Mutations in a nanobody against an archaeal acyl-CoA thioesterase

The target is an acyl-CoA thioesterase from Archaea: MTFTSSRRVDFPMVDMAKIVYYPRFWDLAHRFYEESWEYSCGRHYNEILTEDGIGFPLVHSEAQFHHPLSYGDTVKCKISVTNIGSSSITWEYEFRNQEDTVCWTSKQVTVCVRMKDIKSKIPVPEWMREGLSKLMDE

The starting binder is a nanobody, numbered sequentially rather than by an antibody scheme: QWQLVESGGGLVQAGGSLRLSCTASGFTFRTKYVGWYRQTAGNEREWVAFINPSGGTGYADSVKGRFTISRDNAKNTVYLQMNSLKPEDTAVYYCAAHPKSSKSPSWGQGTPVTVSS

Modelled complex:
Amino acid sequence: MTFTSSRRVDFPMVDMAKIVYYPRFWDLAHRFYEESWEYSCGRHYNEILTEDGIGFPLVHSEAQFHHPLSYGDTVKCKISVTNIGSSSITWEYEFRNQEDTVCWTSKQVTVCVRMKDIKSKIPVPEWMREGLSKLMDE
Amino acid sequence: QWQLVESGGGLVQAGGSLRLSCTASGFTFRTKYVGWYRQTAGNEREWVAFINPSGGTGYADSVKGRFTISRDNAKNTVYLQMNSLKPEDTAVYYCAAHPKSSKSPSWGQGTPVTVSS
């Protein structure tokens, strides 16, 4: 299964042309990303960081801008996982508007680390592998 | 009672191939997340590959492109096809099924693989 969720485009997200300002796409993606952890792994992202001591720094990000998102639009997000390596996870994001027009796509790679030593890669915990593997399905 | 039995290990020359099997009794693999792991003496078990109920797969960086995990529902068996084997693949190989709520999988006795140079 994939994770799906939506948000309305609010005034702080847009520029003077009333379209979403480009850094906000990554902010939106991260908000949906945090939500997806509870869906896939049954644990809130902040608990993973603060209680489990596990972080996922971003090491690669790329995006394509297909269509603007305007003030008042509904952003419909789909998140999938395309690869789970020893320590790395590859995420794919798709934003559509309320008319199902593809607006933004992104591929992002995160690496599993200990929060106490963010330079130290660790294997993805087994319970996370199983949970995240659910996002690999269509 | 659930049981997992690994088989297919042995001695092989570097560059060779082996196919490992993991057969379940008492439950079906069709609905389970199944993983392959390996262990060398004095080290913790390391994850090698997984297959989820929907057929999604993942591989450790050290084996990606050389190993393939698959499932045969008719035989209730999960396979690990190991190609282009290297001496560093020498280990005891284990399979495990991960129920959604389980924090510790059940382990079998494993199947030893030795890759000679």
């Amino acid at each position: 299964m994939t994770f799906t969720s939506s948000r309305r485009v609010d005034f702080p997200m847009v520029d003077m042309a009333k379209i979403v300002y480009y850094p906000r796409f990554w902010d939106l993606a991260h908000r949906f990303y945090e939500e997806s952890w509870e869906y896939s792994c049954g644990r809130h992202y902040n608990e993973i960081l603060t209680e489990d001591g596990i972080g996922f720094p971003l090491v690669h990000s790329e995006a394509q801008f297909h269509h603007p998102l305007s003030y008042g639009d509904t952003v419909k997000c789909k998140i999938s996982v395309t690869n789970i390596g020893s320590s790395s996870i590859t995420w794919e994001y798709e934003f559509r508007n309320q008319e199902d027009t593809v607006c933004w796509t992104s591929k992002q790679v995160t690496v599993c680390v200990r929060m106490k030593d963010i330079k130290s890669k660790i294997p993805v915990p087994e319970w996370m592998r199983e949970g995240l593997s659910k996002l690999m399905d269509e | 009672q659930w049981q997992l039995v690994e088989s297919g290990g042995g001695l092989v020359q570097a560059g060779g191939s082996l196919r490992l099997s993991c057969t379940a009794s008492g439950f079906t693999f069709r609905t389970k997340y199944v993983g392959w792991y390996r262990q060398t003496a004095g080290n913790e078990r390391e994850w090698v590959a997984f297959i989820n109920p929907s057929g999604g797969t993942g591989y450790a960086d050290s084996v990606k492109g050389r190993f393939t995990i698959s499932r045969d529902n008719a035989k209730n068996t999960v396979y690990l096809q190991m190609n282009s084997l290297k001496p560093e693949d020498t280990a005891v190989y284990y399979c495990a099924a991960h129920p959604k709520s389980s924090k510790s999988p059940s382990w079998g006795q494993g199947t030893p693989v030795t890759v000679s140079s």

All structures and binding effects described here are computed, not measured.

Step 1. Is N52I, in the binder's CDR2, tolerated without loss of affinity? Result: No, predicted affinity is lost. In the starting design, Asn52 rests against target Ser133 and hydrogen-bonds to its backbone. An isoleucine side chain cannot make that bond, which may be why the variant has no reliable modelled position on the target. The starting design remains the template, the best design so far and the one that receives each new mutation.

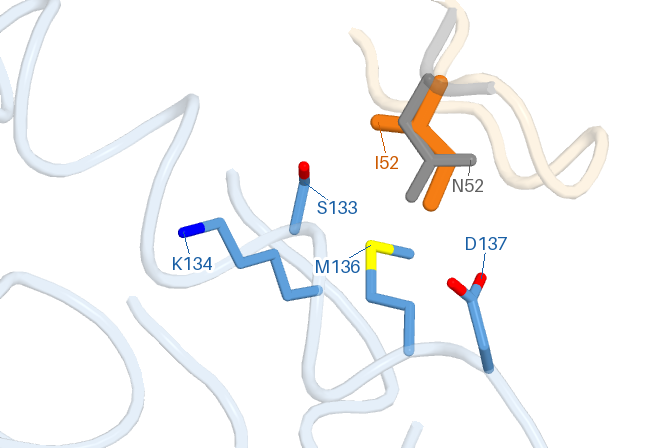
N52I overlaid on the template's pose, with the old side chain gray, the new one orange, and target Ser133, Lys134, Met136 and Asp137 blue. Only one of the repeated predictions is pictured each time, with dashes for its possible hydrogen bonds; only those that persist from model to model count as bonds in the text.

Step 2. Can the CDR2 variant Y59W out-bind the template? Result: No, it is predicted to fall short. Binder Tyr59 only grazes target Ile84, Gly85 and Ser86, yet with tryptophan the complex becomes uncertain. The larger ring may be hard to accommodate, though such light contacts do not settle the cause. Tyr59 stays.

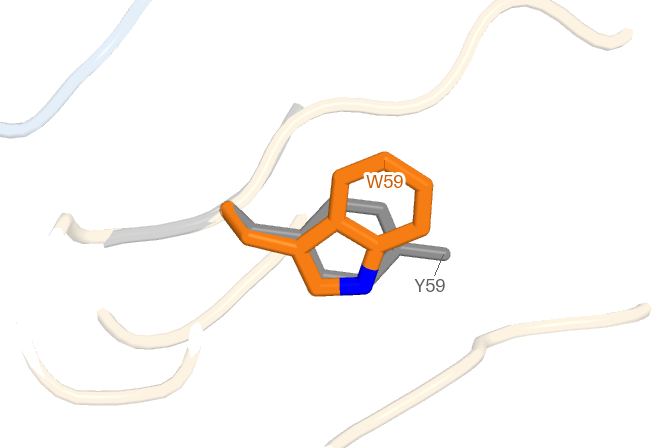
Y59W overlaid on the template's pose, with no target residue near enough to draw.

Step 3. Is a colleague right to think that the CDR2 variant S54K binds more poorly than the template? Result: Yes, the prediction agrees. Binder Ser54 hydrogen-bonds to Asp137 in a target loop. Lysine could in principle pair with that acid, but no convincing bound arrangement emerges, which suggests that a long side chain suits this spot poorly despite its charge. The mutation is dropped.

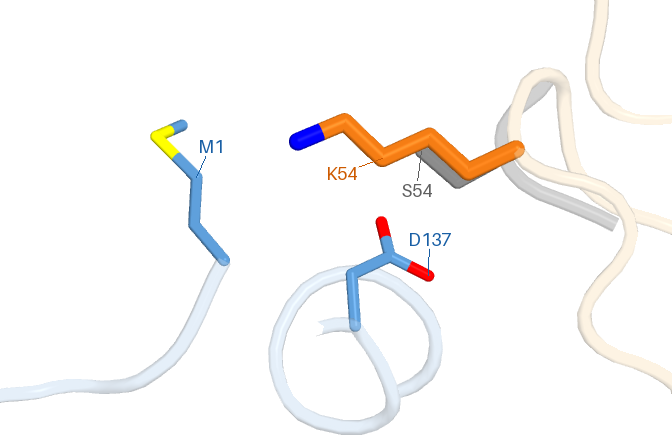
S54K overlaid on the template's pose, near target Met1 and Asp137.

Step 4. Would F50Y, in CDR2, tighten or loosen the grip on the target? Result: Loosen it, by prediction. Binder Phe50 lies against target Ile84, Ser133 and Met136, a largely nonpolar patch, whereas the tyrosine variant cannot be placed with confidence. Burying an extra hydroxyl without a good partner is a plausible cost. Phe50 is kept.

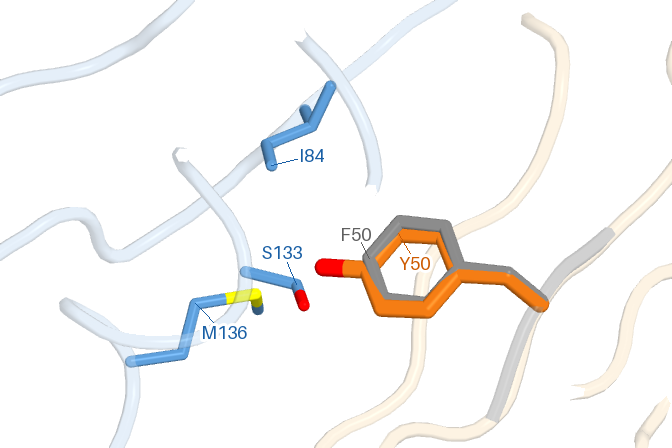
F50Y overlaid on the template's pose, beside target Ile84, Ser133 and Met136.

Step 5. Does the binder tolerate Y33F, in CDR1, without losing affinity? Result: No, computed affinity drops. Binder Tyr33 leans on Arg129, Glu130 and Ser133 of a target helix, and removing its hydroxyl leaves the binding mode unresolved. The hydroxyl has no modelled hydrogen bond to the target, but it may suit these polar surroundings. The template is unchanged.

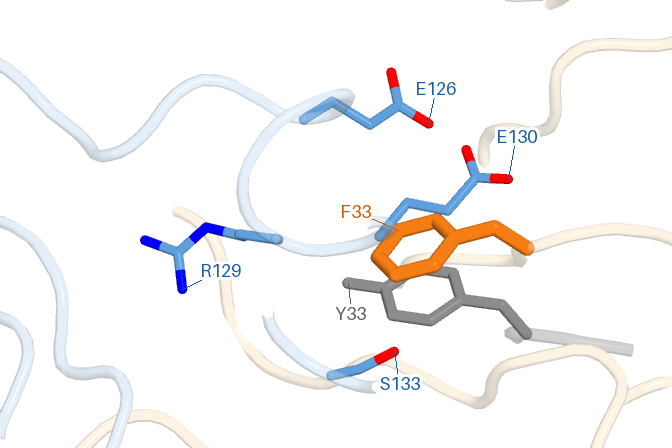
Y33F with target Glu126, Arg129, Glu130 and Ser133.

Step 6. Can the CDR2 variant T57Y bind more tightly than the template? Result: No, its predicted binding is weaker. Binder Thr57 just brushes target Met136. An aromatic ring might be expected to enlarge that contact, but the variant yields no dependable complex, perhaps because the ring is too bulky here. Thr57 stays.

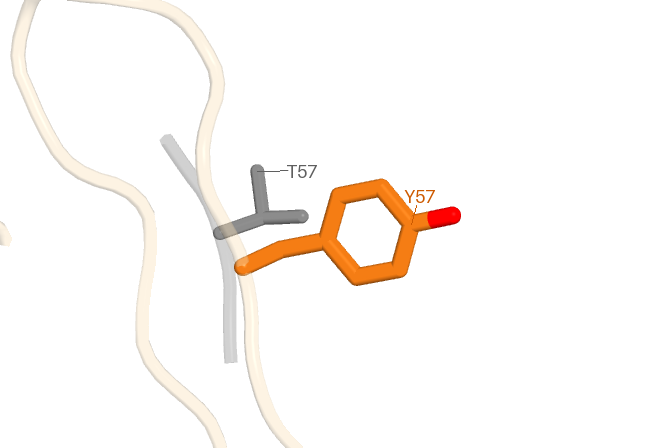
T57Y, with no target residue close enough to show.

Step 7. Is it true, as a colleague thinks, that the CDR3 variant H98K binds more poorly than the template? Result: No, it is predicted to bind far more strongly. Binder His98 makes only glancing contact with target Glu126 and Glu130, while Lys98 forms a salt bridge with Glu130. Lysine is longer and more reliably positive than histidine, which probably suits this acidic stretch of helix. Elsewhere, binder Asp61 gains a hydrogen bond to the backbone of target Ser86. The H98K variant becomes the template.

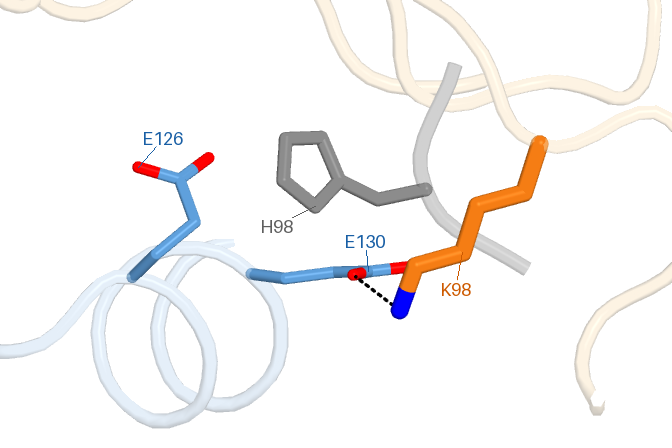
H98K with target Glu126 and Glu130.

Step 8. Would N52E tighten or loosen the new template's hold? Result: It is predicted to loosen it greatly. Binder Asn52 hydrogen-bonds to the backbone of target Ser133, and the glutamate variant finds no well-defined position. Glutamate is longer, lacks the amide's hydrogen-bond donor and would bring negative charge near target Asp137, any of which could contribute. Asn52 is retained.

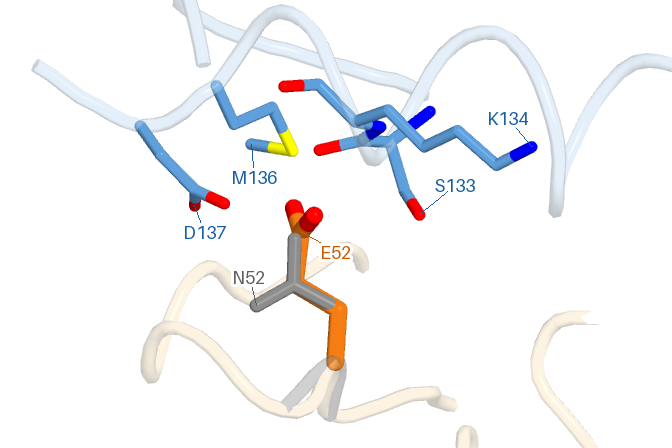
N52E overlaid on the template's pose, near target Ser133, Lys134, Met136 and Asp137.

Step 9. Is Y33H tolerated with affinity intact? Result: No, predicted affinity falls sharply. In this template, binder Tyr33 sits against target Glu130 and Ser133; with histidine, the docking is unreliable. Taken with Y33F, this suggests that the site favors both the size of tyrosine's ring and its polar tip. Tyr33 stays.

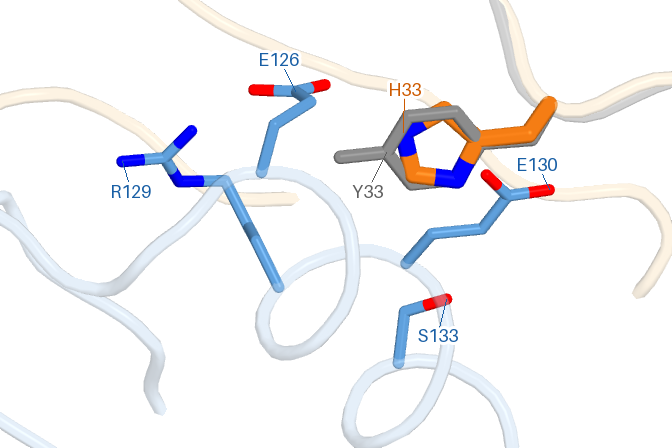
Y33H overlaid on the template's pose, beside target Glu126, Arg129, Glu130 and Ser133.

Step 10. Can the T57W variant out-bind the template? Result: No, it falls far short in predicted binding. The faint contact between binder Thr57 and target Met136 gives way to a complex too uncertain to interpret. As with tyrosine in step 6, bulk may be the difficulty, and the mutation is set aside.

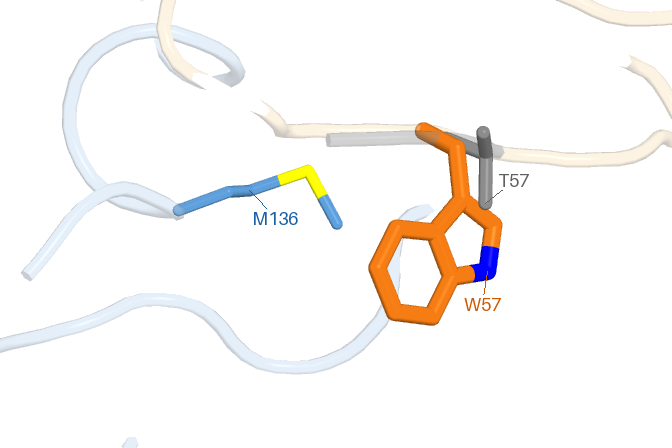
T57W overlaid on the template's pose, near target Met136.

Step 11. A colleague expects T57Y to weaken binding when the template carries Lys98. Is that so? Result: Yes, computed binding is much weaker. Binder Thr57 still skims target Met136, and the tyrosine variant again lacks a trustworthy placement. Having Lys98 apparently does not make up for a large ring at this position. The template stands.

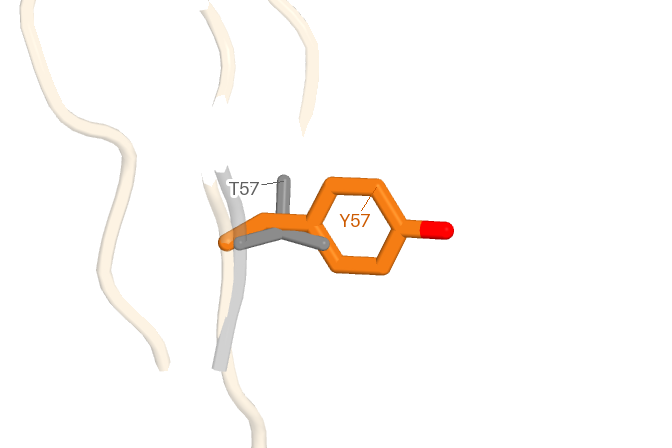
T57Y, with no target residue within drawing range.

Step 12. Would T31S, in CDR1, tighten or loosen the grip? Result: Likely neither, as predicted binding is about the same. Neither Thr31 nor Ser31 of the binder keeps up any contact with the target, so the lost methyl group probably has little bearing on the interface. The template keeps Thr31.

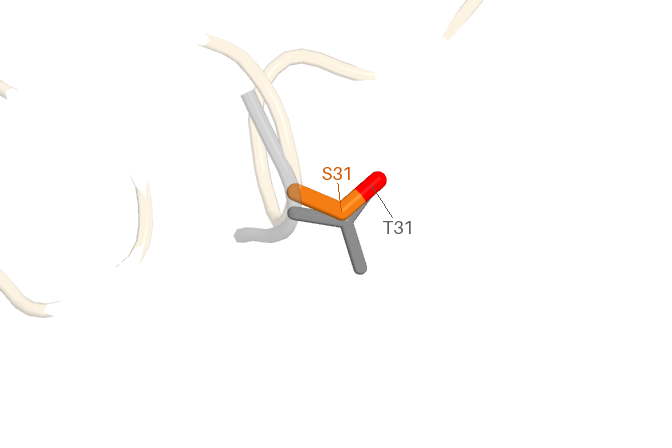
T31S, with no target residue near enough to draw.

Step 13. Is F50W tolerated without loss of affinity? Result: No, the predicted loss is large. Binder Phe50 now nestles among target Ile84, Arg129, Ser133 and Met136, while the tryptophan variant has no clear binding mode. The site seems to fit a phenyl ring closely, leaving little room for a larger double ring. Phe50 remains.

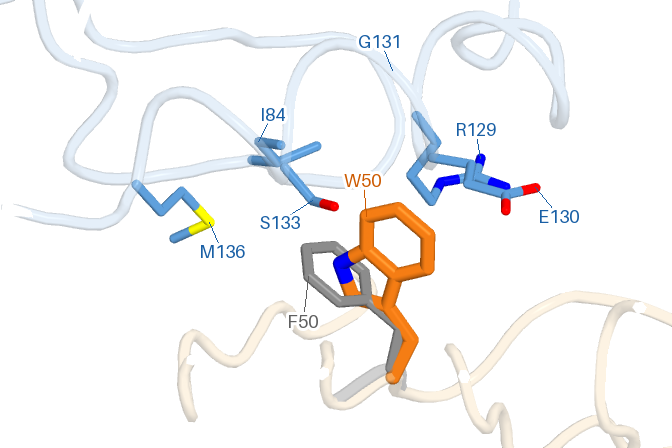
F50W overlaid on the template's pose, among target Ile84, Arg129, Glu130, Gly131, Ser133 and Met136.

Step 14. Can F50Y, made alongside Lys98, out-bind the template? Result: No, it is computed to fall far short. Phe50's contacts with target Ile84, Arg129, Ser133 and Met136 give way to an uncertain arrangement. Tyrosine fares poorly on both templates, and it shares with tryptophan extra size and a polar group, either of which may be unwelcome. The mutation is not kept.

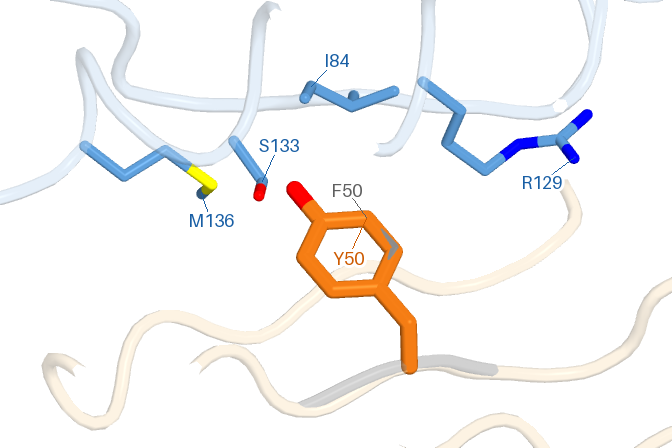
F50Y overlaid on the template's pose, beside target Ile84, Arg129, Ser133 and Met136.

Step 15. Is it true, as a colleague suspects, that the T57I variant binds more poorly than the template? Result: No, predicted binding is comparable. Ile57 brushes target Met136 just as threonine does, and binder Asn52 gains a hydrogen bond to target Ser133 without any clear benefit. Isoleucine shares threonine's branching at the beta carbon, so shape may matter more here than the hydroxyl, which would fit the losses with aromatic rings. The template keeps Thr57.

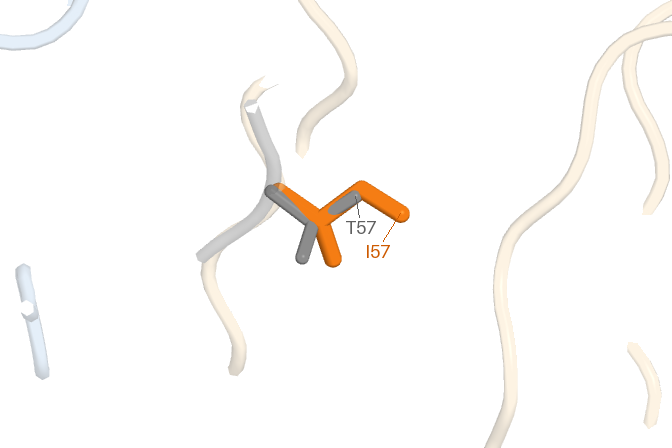
T57I, with no target residue close enough to show.

Step 16. Would N52D strengthen or weaken the hold on the target? Result: Weaken it greatly, according to the prediction. Binder Asn52 bonds to the backbone of target Ser133, but the aspartate variant cannot be positioned reliably. Because the two side chains are nearly the same shape, the likely causes are the lost amide donor and a negative charge close to target Asp137. Asn52 stays.

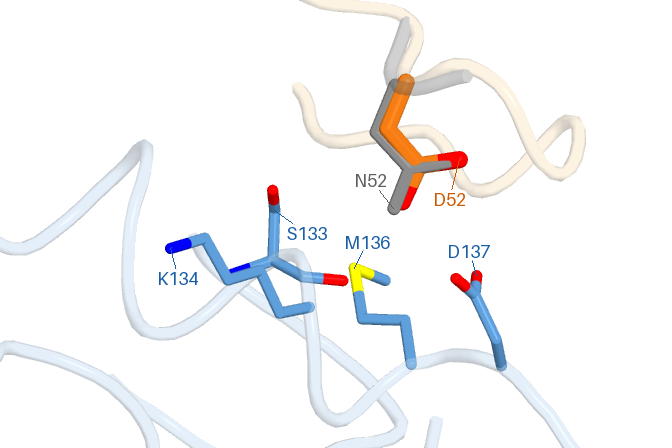
N52D overlaid on the template's pose, near target Ser133, Lys134, Met136 and Asp137.

Step 17. Is S54G tolerated without loss of affinity? Result: Yes, and predicted affinity even improves. Binder Ser54 hydrogen-bonds to target Asp137, whereas Gly54 hardly touches it, so this position's own contacts do not explain the gain. In the variant, however, binder Asn52 also hydrogen-bonds to Asp137. Glycine's small size and flexible backbone may let the loop settle more favorably, consistent with the loss from the long lysine in step 3. S54G joins H98K in the template.

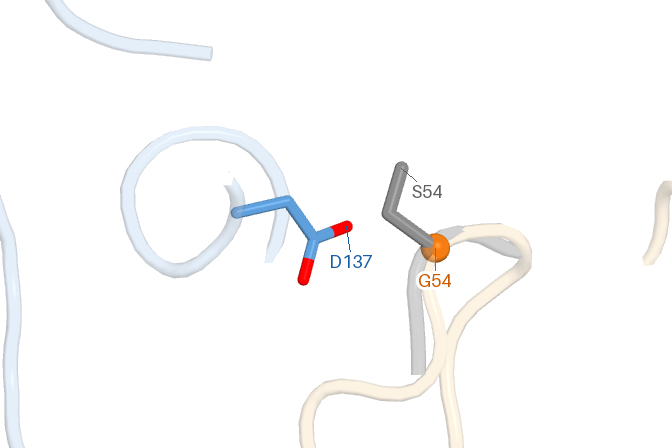
S54G with target Asp137.

Step 18. Can the N52H variant out-bind this template? Result: No, its predicted binding is far weaker. Binder Asn52 now hydrogen-bonds to both Asp137 and the backbone of Ser133 on the target, and with histidine no credible complex emerges. Histidine can donate hydrogen bonds, but its ring probably cannot reproduce the geometry of the small amide. The mutation is dropped.

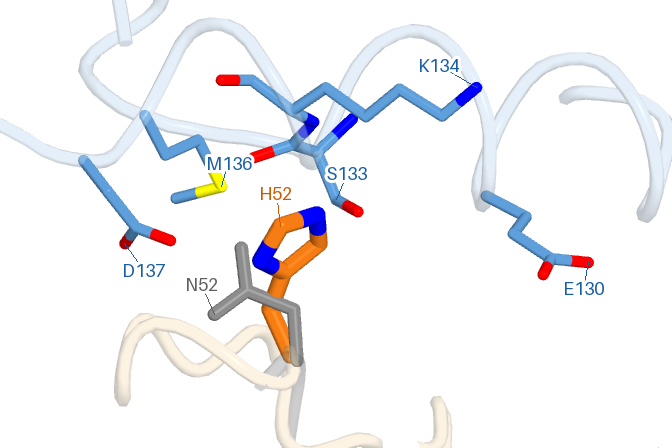
N52H overlaid on the template's pose, near target Glu130, Ser133, Lys134, Met136 and Asp137.

The best design overall is H98K/S54G, which has a confidently modelled interface and is predicted to bind far better than the starting nanobody. Its sequence is: QWQLVESGGGLVQAGGSLRLSCTASGFTFRTKYVGWYRQTAGNEREWVAFINPGGGTGYADSVKGRFTISRDNAKNTVYLQMNSLKPEDTAVYYCAAKPKSSKSPSWGQGTPVTVSS

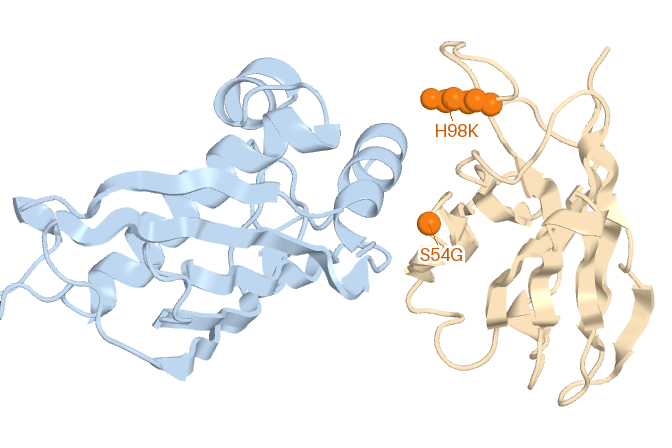
The whole final complex, with the target pale blue, the binder pale orange and the H98K/S54G positions as orange spheres.

The predictions favor a binder that meets the target helix from Glu126 to Met136 with a positive charge, well-fitted aromatic rings and a small amide. Lysine at binder position 98, paired with target Glu130, gives the largest gain. Position 50 favors phenylalanine against target Ile84, Arg129, Ser133 and Met136, and position 33 favors tyrosine against target Glu130 and Ser133. Position 52 favors asparagine, bonded to the target's Ser133 backbone and Asp137, with glycine nearby at binder position 54.

The binder's framework also carries part of the modelled interface. Tyr37 hydrogen-bonds to target Glu126, Trp47 lies against target Gly85, Ser86 and Arg129, Asp61 hydrogen-bonds with target Ser86, and Lys64 with target Asn83. No step changes these residues, so whether other side chains would serve better is untested.

The predictions argue against isoleucine, histidine or an acid at binder position 52, phenylalanine or histidine at 33, and lysine at 54. They also disfavor added aromatic bulk, whether tyrosine or tryptophan at 50 and 57 or tryptophan at 59, even where the original residue makes little contact. Serine at 31 and isoleucine at 57 are tolerated but bring no expected gain in affinity.